Minibinder design against iron-regulated protein FrpC

The target is iron-regulated protein FrpC from Pseudomonas savastanoi, possibly a single domain of it: MIHGGGGNDTFIFNAGYGYLEIDNAYSAGEAPILKFGVGITAASLTVTTTPSGNSLIITDGIEGDQVVLDYSLLYPNNGVKQIQFSDGSNMTDSQLIDLIGINSHENVVDHVS

The starting design is a 66-residue minibinder: SFLLNLPKGPGSRALYERARREQEAYLRSLRARGILSDAQVQARAAEFNRYIRERDPDFEGKIRLN

The two are predicted to dock like this:
């Protein structure tokens, strides 16, 4: 687990790292970054939630790799503001949240039970 | 987490109101986008309102998600 001190921190996640948990609350106007290393692209990512629905879970298709952004679905400005990839592309936290169910071939379990 | 030790008392009212507005907007957005269910957003609103009331029992602002 990594506790961010606020500000414009950059968190690095390289392929094969394993488990990373980011507990980072930041101020509006700050833009902390999660940077994925070589071999991880936007198309590699699957985004899901913890069972509580409070946090985002990001996986990159490599067994054992997982990033948890603590409280990112519970509060604004928790986790990171931007995702960067080694090819220079990026996505926003809002785009990351929109990936819930998109990169998994339409969420066939998106039922109102 | 976000709910780190907000200052107690009426001197922090502007901070509580900003936090209330930002949280309410976030919960409305997540519900509208289908990310959270109605039940989930209601539970989060109640938790937020309870937390702020503990900091300042006289603060009248609250999140209301009809």

All structures and effects described here come from computational predictions assessed at the interface, not from measurements.

1. L36F+N49D changes a loop residue and a helix 2 residue in the starting design, which has no reliable placement on the target and so no contacts to assign. The modelled interface improves, and this variant becomes the running best. Phe36 lies against target Gly53 and Leu73, while Asp49 makes no lasting contact. The larger ring may help seat the binder, though the two mutations are not separated.

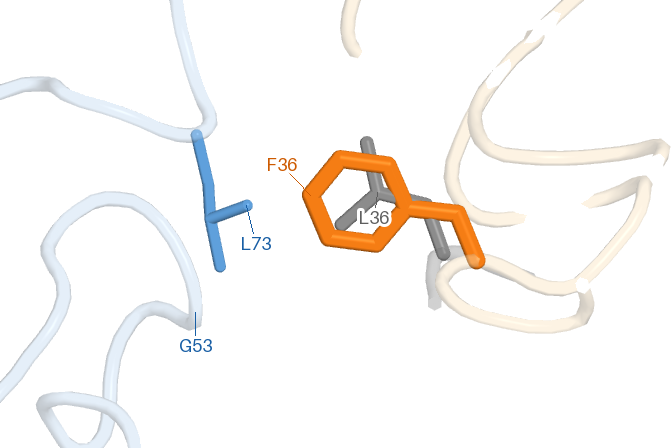
L36F beside target Gly53 and Leu73, with the old side chain gray, the new one orange and target residues blue. The close-ups each come from a single predicted structure, whose polar contacts are dashed; only those that persist from model to model count as bonds in the text.

2. A19M+R44N alters both helices. Ala19 in helix 1 has no regular target partner, whereas Arg44 in helix 2 hydrogen-bonds to target Asn54 and the Ser52 backbone and rests on Leu74. The variant comes out far behind in the prediction, with no dependable binding mode. Asparagine may be too short to replace the arginine's polar contacts.

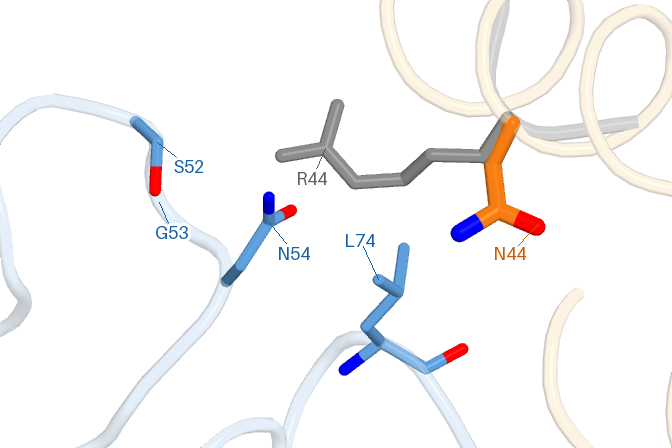
R44N laid onto the earlier pose, with target Ser52, Gly53, Asn54 and Leu74.

3. A19M+R44N+F59Y repeats that pair and adds a hydroxyl to binder Phe59, a loop residue with no consistent target contact. Again the modelled interface deteriorates sharply against the running best, and the binder cannot be placed with confidence. Tyr59 evidently does not offset the other two mutations.

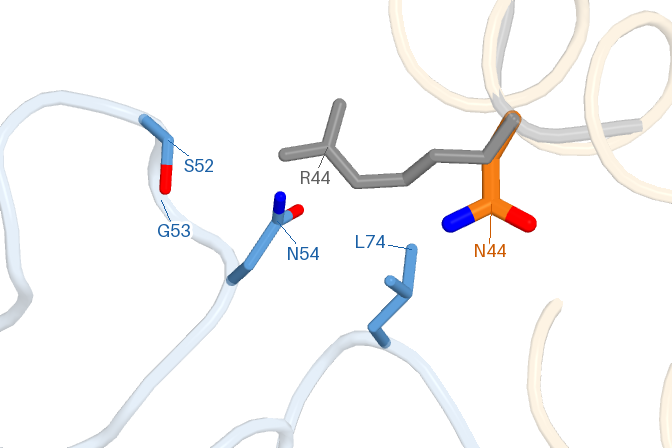
R44N from the triple variant, overlaid on the earlier pose near target Ser52, Asn54 and Leu74.

4. F2R+R33H replaces Phe2, which reaches from the binder's N-terminal loop to target Tyr71 and Tyr75, and Arg33 of helix 1, which hydrogen-bonds to target Ser94 and forms a salt bridge with Asp98. This is expected to be a much weaker binder, and its position becomes uncertain. Arg2 puts a charge into an aromatic patch, and His33 is shorter than arginine and mostly neutral, so either could be responsible.

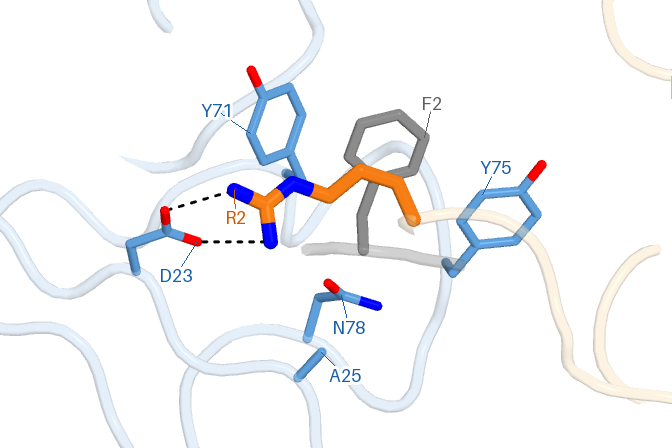
F2R with target Asp23, Ala25, Tyr71, Tyr75 and Asn78.

5. E22T+L30F falls in helix 1, where Glu22 grazes target Pro76 and Asn77, and Leu30 sits against target Leu73. The pair is expected to hurt badly, leaving no well-defined complex. Phenylalanine may crowd the leucine-to-leucine fit, and β-branched threonine is a poorer helix former than glutamate.

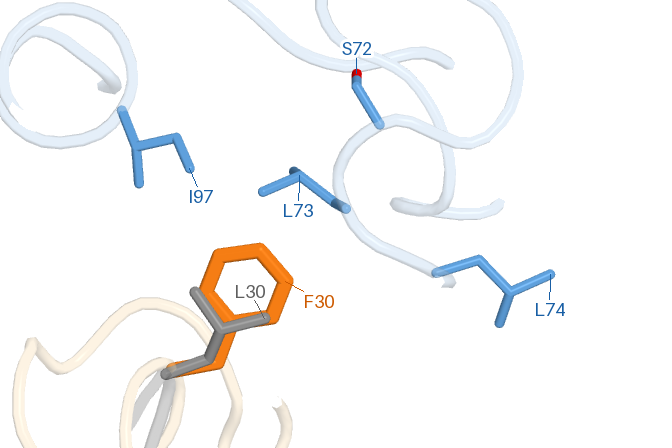
L30F superposed on the earlier pose, with target Ser72, Leu73, Leu74 and Ile97.

6. S1D+E22Q changes two peripheral binder residues: Ser1 brushes target Asp23 and Asn78, and Glu22 has its light contact with Pro76 and Asn77. The variant comes out behind in the prediction. Asp1 now just reaches target Tyr71, and Gln22 only skims Pro76. Repulsion between Asp1 and target Asp23 is conceivable, but such faint contacts explain little.

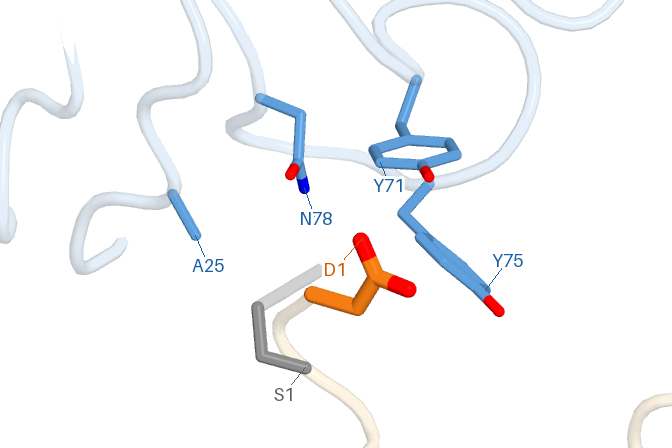
S1D near target Ala25, Tyr71, Tyr75 and Asn78.

7. F2R+Y26R+R64E removes the Phe2 ring from target Tyr71 and Tyr75, and reverses the charge of Arg64, a binder loop residue without a stable partner. It also replaces Tyr26 of helix 1, which hydrogen-bonds to the target's Ser72 backbone and covers Leu73, Tyr75 and Pro76. The modelled interface deteriorates severely, and no credible docking remains. Trading two aromatic rings for charges on a largely hydrophobic surface is the likeliest cause.

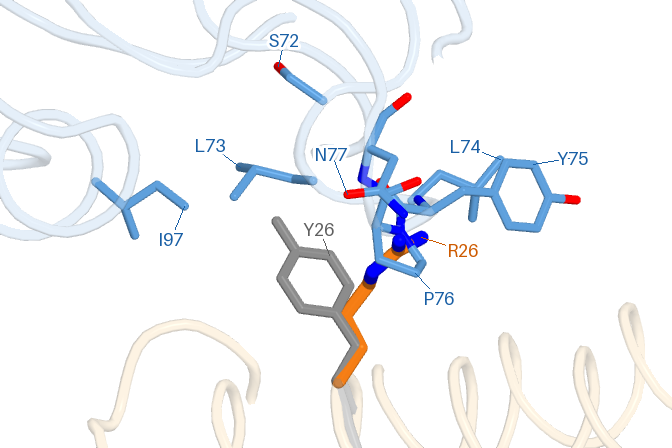
Y26R laid onto the earlier pose, with the target stretch from Ser72 to Asn77 and Ile97.

8. R44N now comes alone, replacing the binder arginine that engages target Ser52, Asn54 and Leu74. A much weaker binder is predicted, again without a settled position. This mutation is therefore enough to account for variants 2 and 3. In this sequence, at least, the modelled complex seems to depend on the arginine's reach.

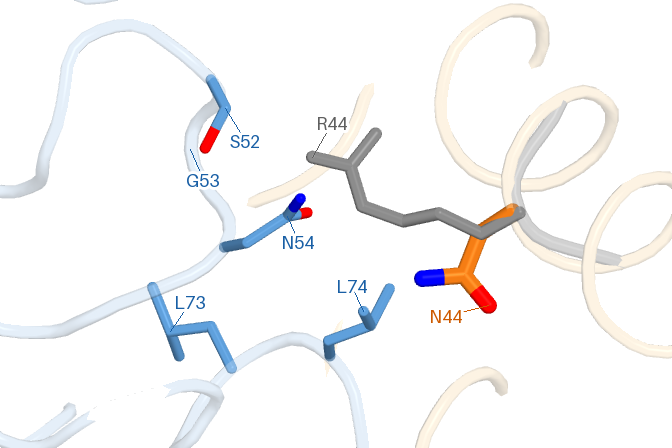
R44N alone, overlaid on the earlier pose by target Ser52, Gly53, Asn54, Leu73 and Leu74.

9. Q23F+F36L replaces Gln23 of helix 1, which hydrogen-bonds to the target's Leu74 backbone and leans on Tyr75, and restores leucine where Phe36 meets target Gly53 and Leu73. In the prediction it falls far behind, with no trustworthy arrangement of the chains. Phenylalanine cannot supply the glutamine's hydrogen bond, and the reversion may undo the gain of variant 1. Their shares are unknown.

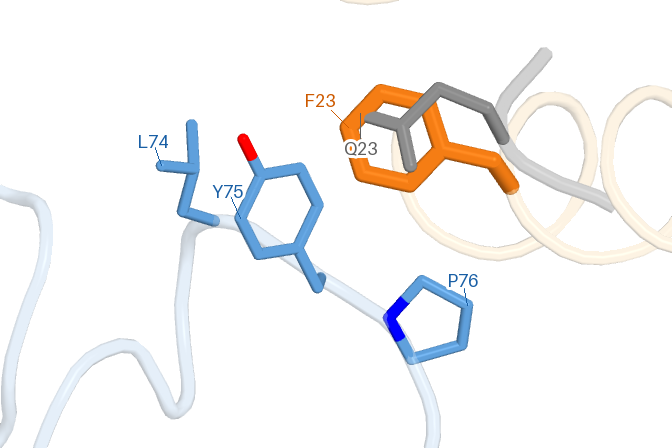
Q23F against target Leu74, Tyr75 and Pro76.

10. E24L+R44N pairs a change at helix 1 residue Glu24, which has no persistent target contact, with the loss of Arg44 from target Ser52, Asn54 and Leu74. The modelled interface improves, and both mutations enter the running best. Leu24 also stays off the target, and Asn44 keeps only the packing on Leu74. Elsewhere, binder Ala19 now touches target Tyr75, Glu22 hydrogen-bonds to it, and binder Tyr26 adds target Leu74, while binder Leu3 leaves Tyr75. Comparison with variant 8 shows that E24L makes the difference when Asn44 is present. It presumably acts indirectly, perhaps by stabilizing or repositioning helix 1.

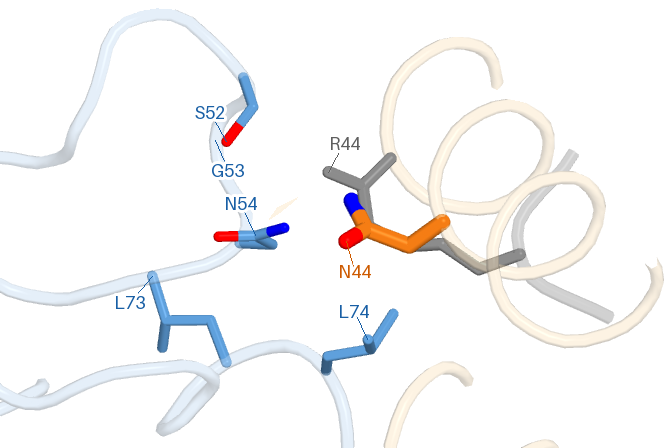
R44N in the E24L+R44N variant, with target Ser52, Gly53, Asn54, Leu73 and Leu74.

11. E22L+N44K exchanges binder Glu22, now hydrogen-bonded to and packed against target Tyr75, and Asn44, which rests on target Leu74. The pair is expected to hurt. Lys44 keeps Leu74 and hydrogen-bonds to target Asn54 and the Ser52 and Gly53 backbone. Leu22, however, loses its hold on Tyr75, as does Ala19, although binder Leu3 returns there. The loosening of helix 1 from Tyr75 may outweigh what the lysine adds.

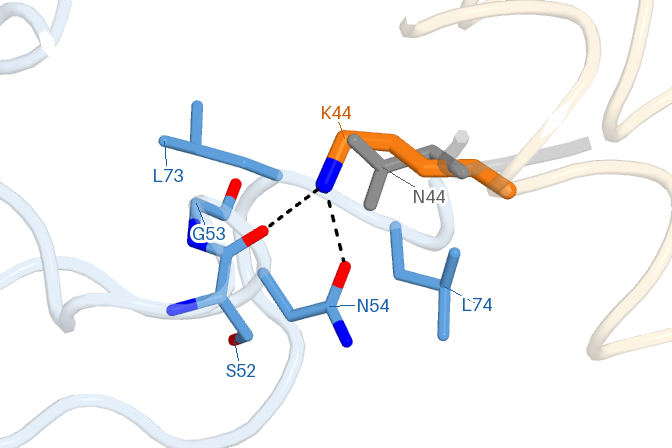
N44K with target Ser52, Gly53, Asn54, Leu73 and Leu74.

12. Y26R+I35E puts charges in place of binder Tyr26, which spans the target from Ser72 to Pro76, and loop residue Ile35, which sits on target Ile97. This variant is expected to be a far weaker binder, and it shifts on the target. Arg26 moves to Ile97, while Glu35 meets target Ile100 and hydrogen-bonds to His105. Binder Gln23 and Arg33 find new backbone hydrogen bonds, but Ala19, Glu22 and Gln23 all lose contacts with target Tyr75. Together with variant 7, this suggests that the Tyr26 ring holds helix 1 in register.

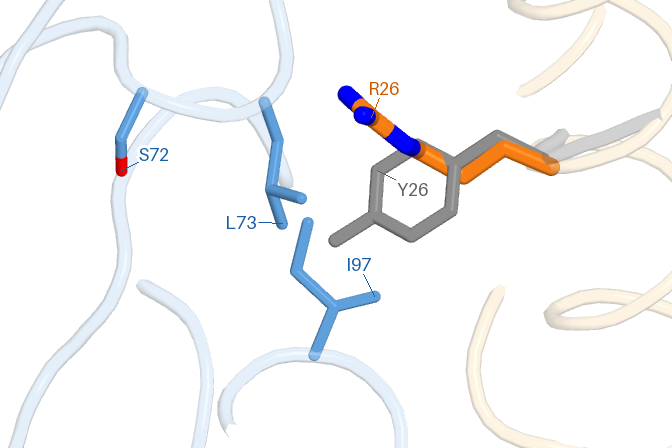
Y26R with the old binder laid onto the new pose, near target Ser72, Leu73 and Ile97.

13. F2Y+R33S adds a hydroxyl to binder Phe2, now nestled among target Tyr71, Leu74, Tyr75 and Asn78, and shortens Arg33, the partner of target Ser94 and Asp98. The modelled interface deteriorates greatly, and the binding mode is no longer defined. Serine cannot replace the salt bridge, although a poorly accommodated hydroxyl on Tyr2 could also contribute.

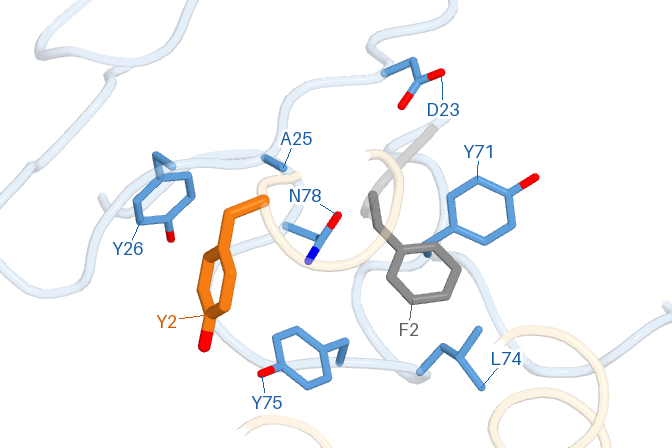
F2Y superposed on the earlier pose, with target Asp23, Tyr71, Leu74, Tyr75 and Asn78.

14. A19M, on its own, lengthens the helix 1 alanine that has touched target Tyr75 since variant 10. It comes out ahead in the prediction and is carried into the running best. Met19 has the same partner, and its flexible, sulfur-containing side chain probably covers more of the ring. Its presence in variants 2 and 3 gave no sign of this benefit.

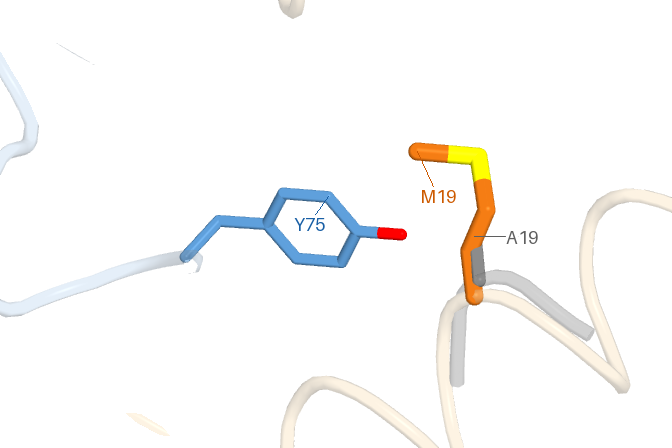
A19M beside target Tyr75.

15. L30A+R33F+N44Y changes three contacting binder residues: Leu30 on target Leu73, Arg33 on Ser94 and Asp98, and Asn44 on Leu74. The combination is expected to hurt greatly, and the prediction finds no convincing placement. Ala30 probably leaves a gap, Phe33 cannot pair with an aspartate, and Tyr44 may be too bulky. None can be singled out.

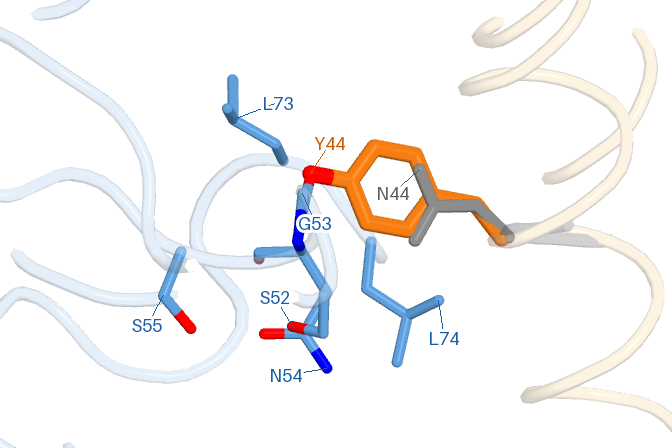
N44Y laid onto the earlier pose, with target Ser52, Gly53, Asn54, Leu73 and Leu74.

16. L4A+L15E+V41A replaces hydrophobic residues in the binder's N-terminal loop, helix 1 and helix 2, none in sustained contact with the target. A stronger binder is expected, and all three mutations join the running best. The new side chains stay off the target too, but binder Gln40 gains a hydrogen bond to the target's Ser52 backbone, and Asn44 to the Leu73 backbone. The backbone hydrogen bond to target Asp23 passes from Ser1 to Phe2, which leaves target Ala25. A small adjustment of the binder's fold is plausible, though the contacts do not show which mutation causes it.

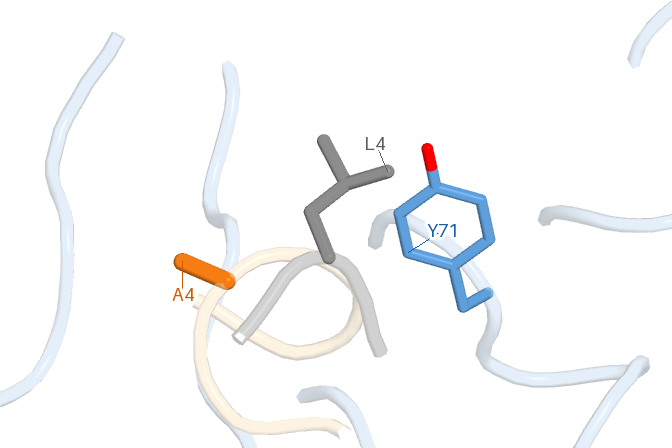
L4A with target Tyr71.

17. S37A removes the hydroxyl from a binder loop serine that only brushes target Asp110. The prediction is essentially unchanged, and the running best stays as it is. Ala37 has no regular partner. Binder Phe2 regains target Ala25, while Phe36 loses its packing on Leu73 and Asn44 its packing on Leu74. The serine's own contact appears to matter little.

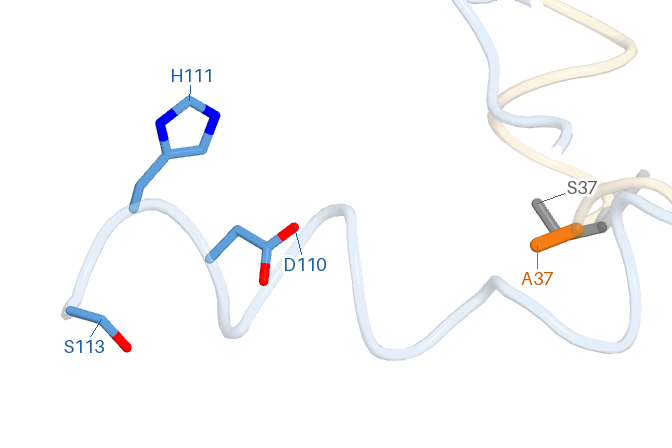
S37A near target Asp110, His111 and Ser113.

The best design overall is variant 16, which carries L4A+L15E+A19M+E24L+L36F+V41A+R44N+N49D. It comes out far ahead of the start in the prediction, with a confidently modelled interface: SFLANLPKGPGSRAEYERMRREQLAYLRSLRARGIFSDAQAQANAAEFDRYIRERDPDFEGKIRLN

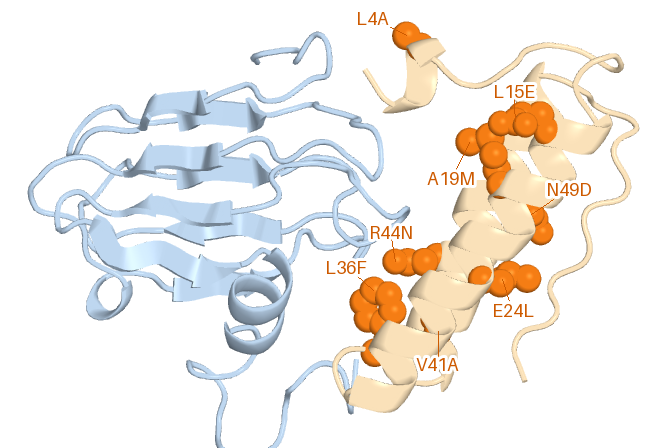
The final complex, with the target pale blue, the binder pale orange and side chains that differ from the start as orange spheres.

The predictions favor a binder that wraps the target loop from Tyr71 to Pro76 in aromatic and aliphatic side chains. Binder Phe2 and Leu3 meet target Tyr71, Tyr26 spans Leu73 to Pro76, Leu30 and Phe36 cover Leu73, and Phe48 and Tyr51 cover Leu74. Target Tyr75 is a hub, and methionine at binder position 19 serves it better than alanine in the model.

Around this core, the predictions favor well-placed polar groups. Binder Glu22 hydrogen-bonds to target Tyr75, Glu47 to Asn54, and Gln23, Tyr26, Gln40 and Asn44 to the target backbone. A long cationic side chain at binder position 33 suits target Ser94 and Asp98, with Ile35 on the neighboring Ile97. Position 44 depends on context: asparagine works in the model only once Leu24 is present, so residues outside the interface deserve attention too.

The predictions argue against arginine at binder positions 2 and 26, against resizing Leu30, and against giving up the polar side chains of Glu22, Gln23 or Arg33. Each of these changes was tried only alongside others, so they are cautions rather than isolated effects.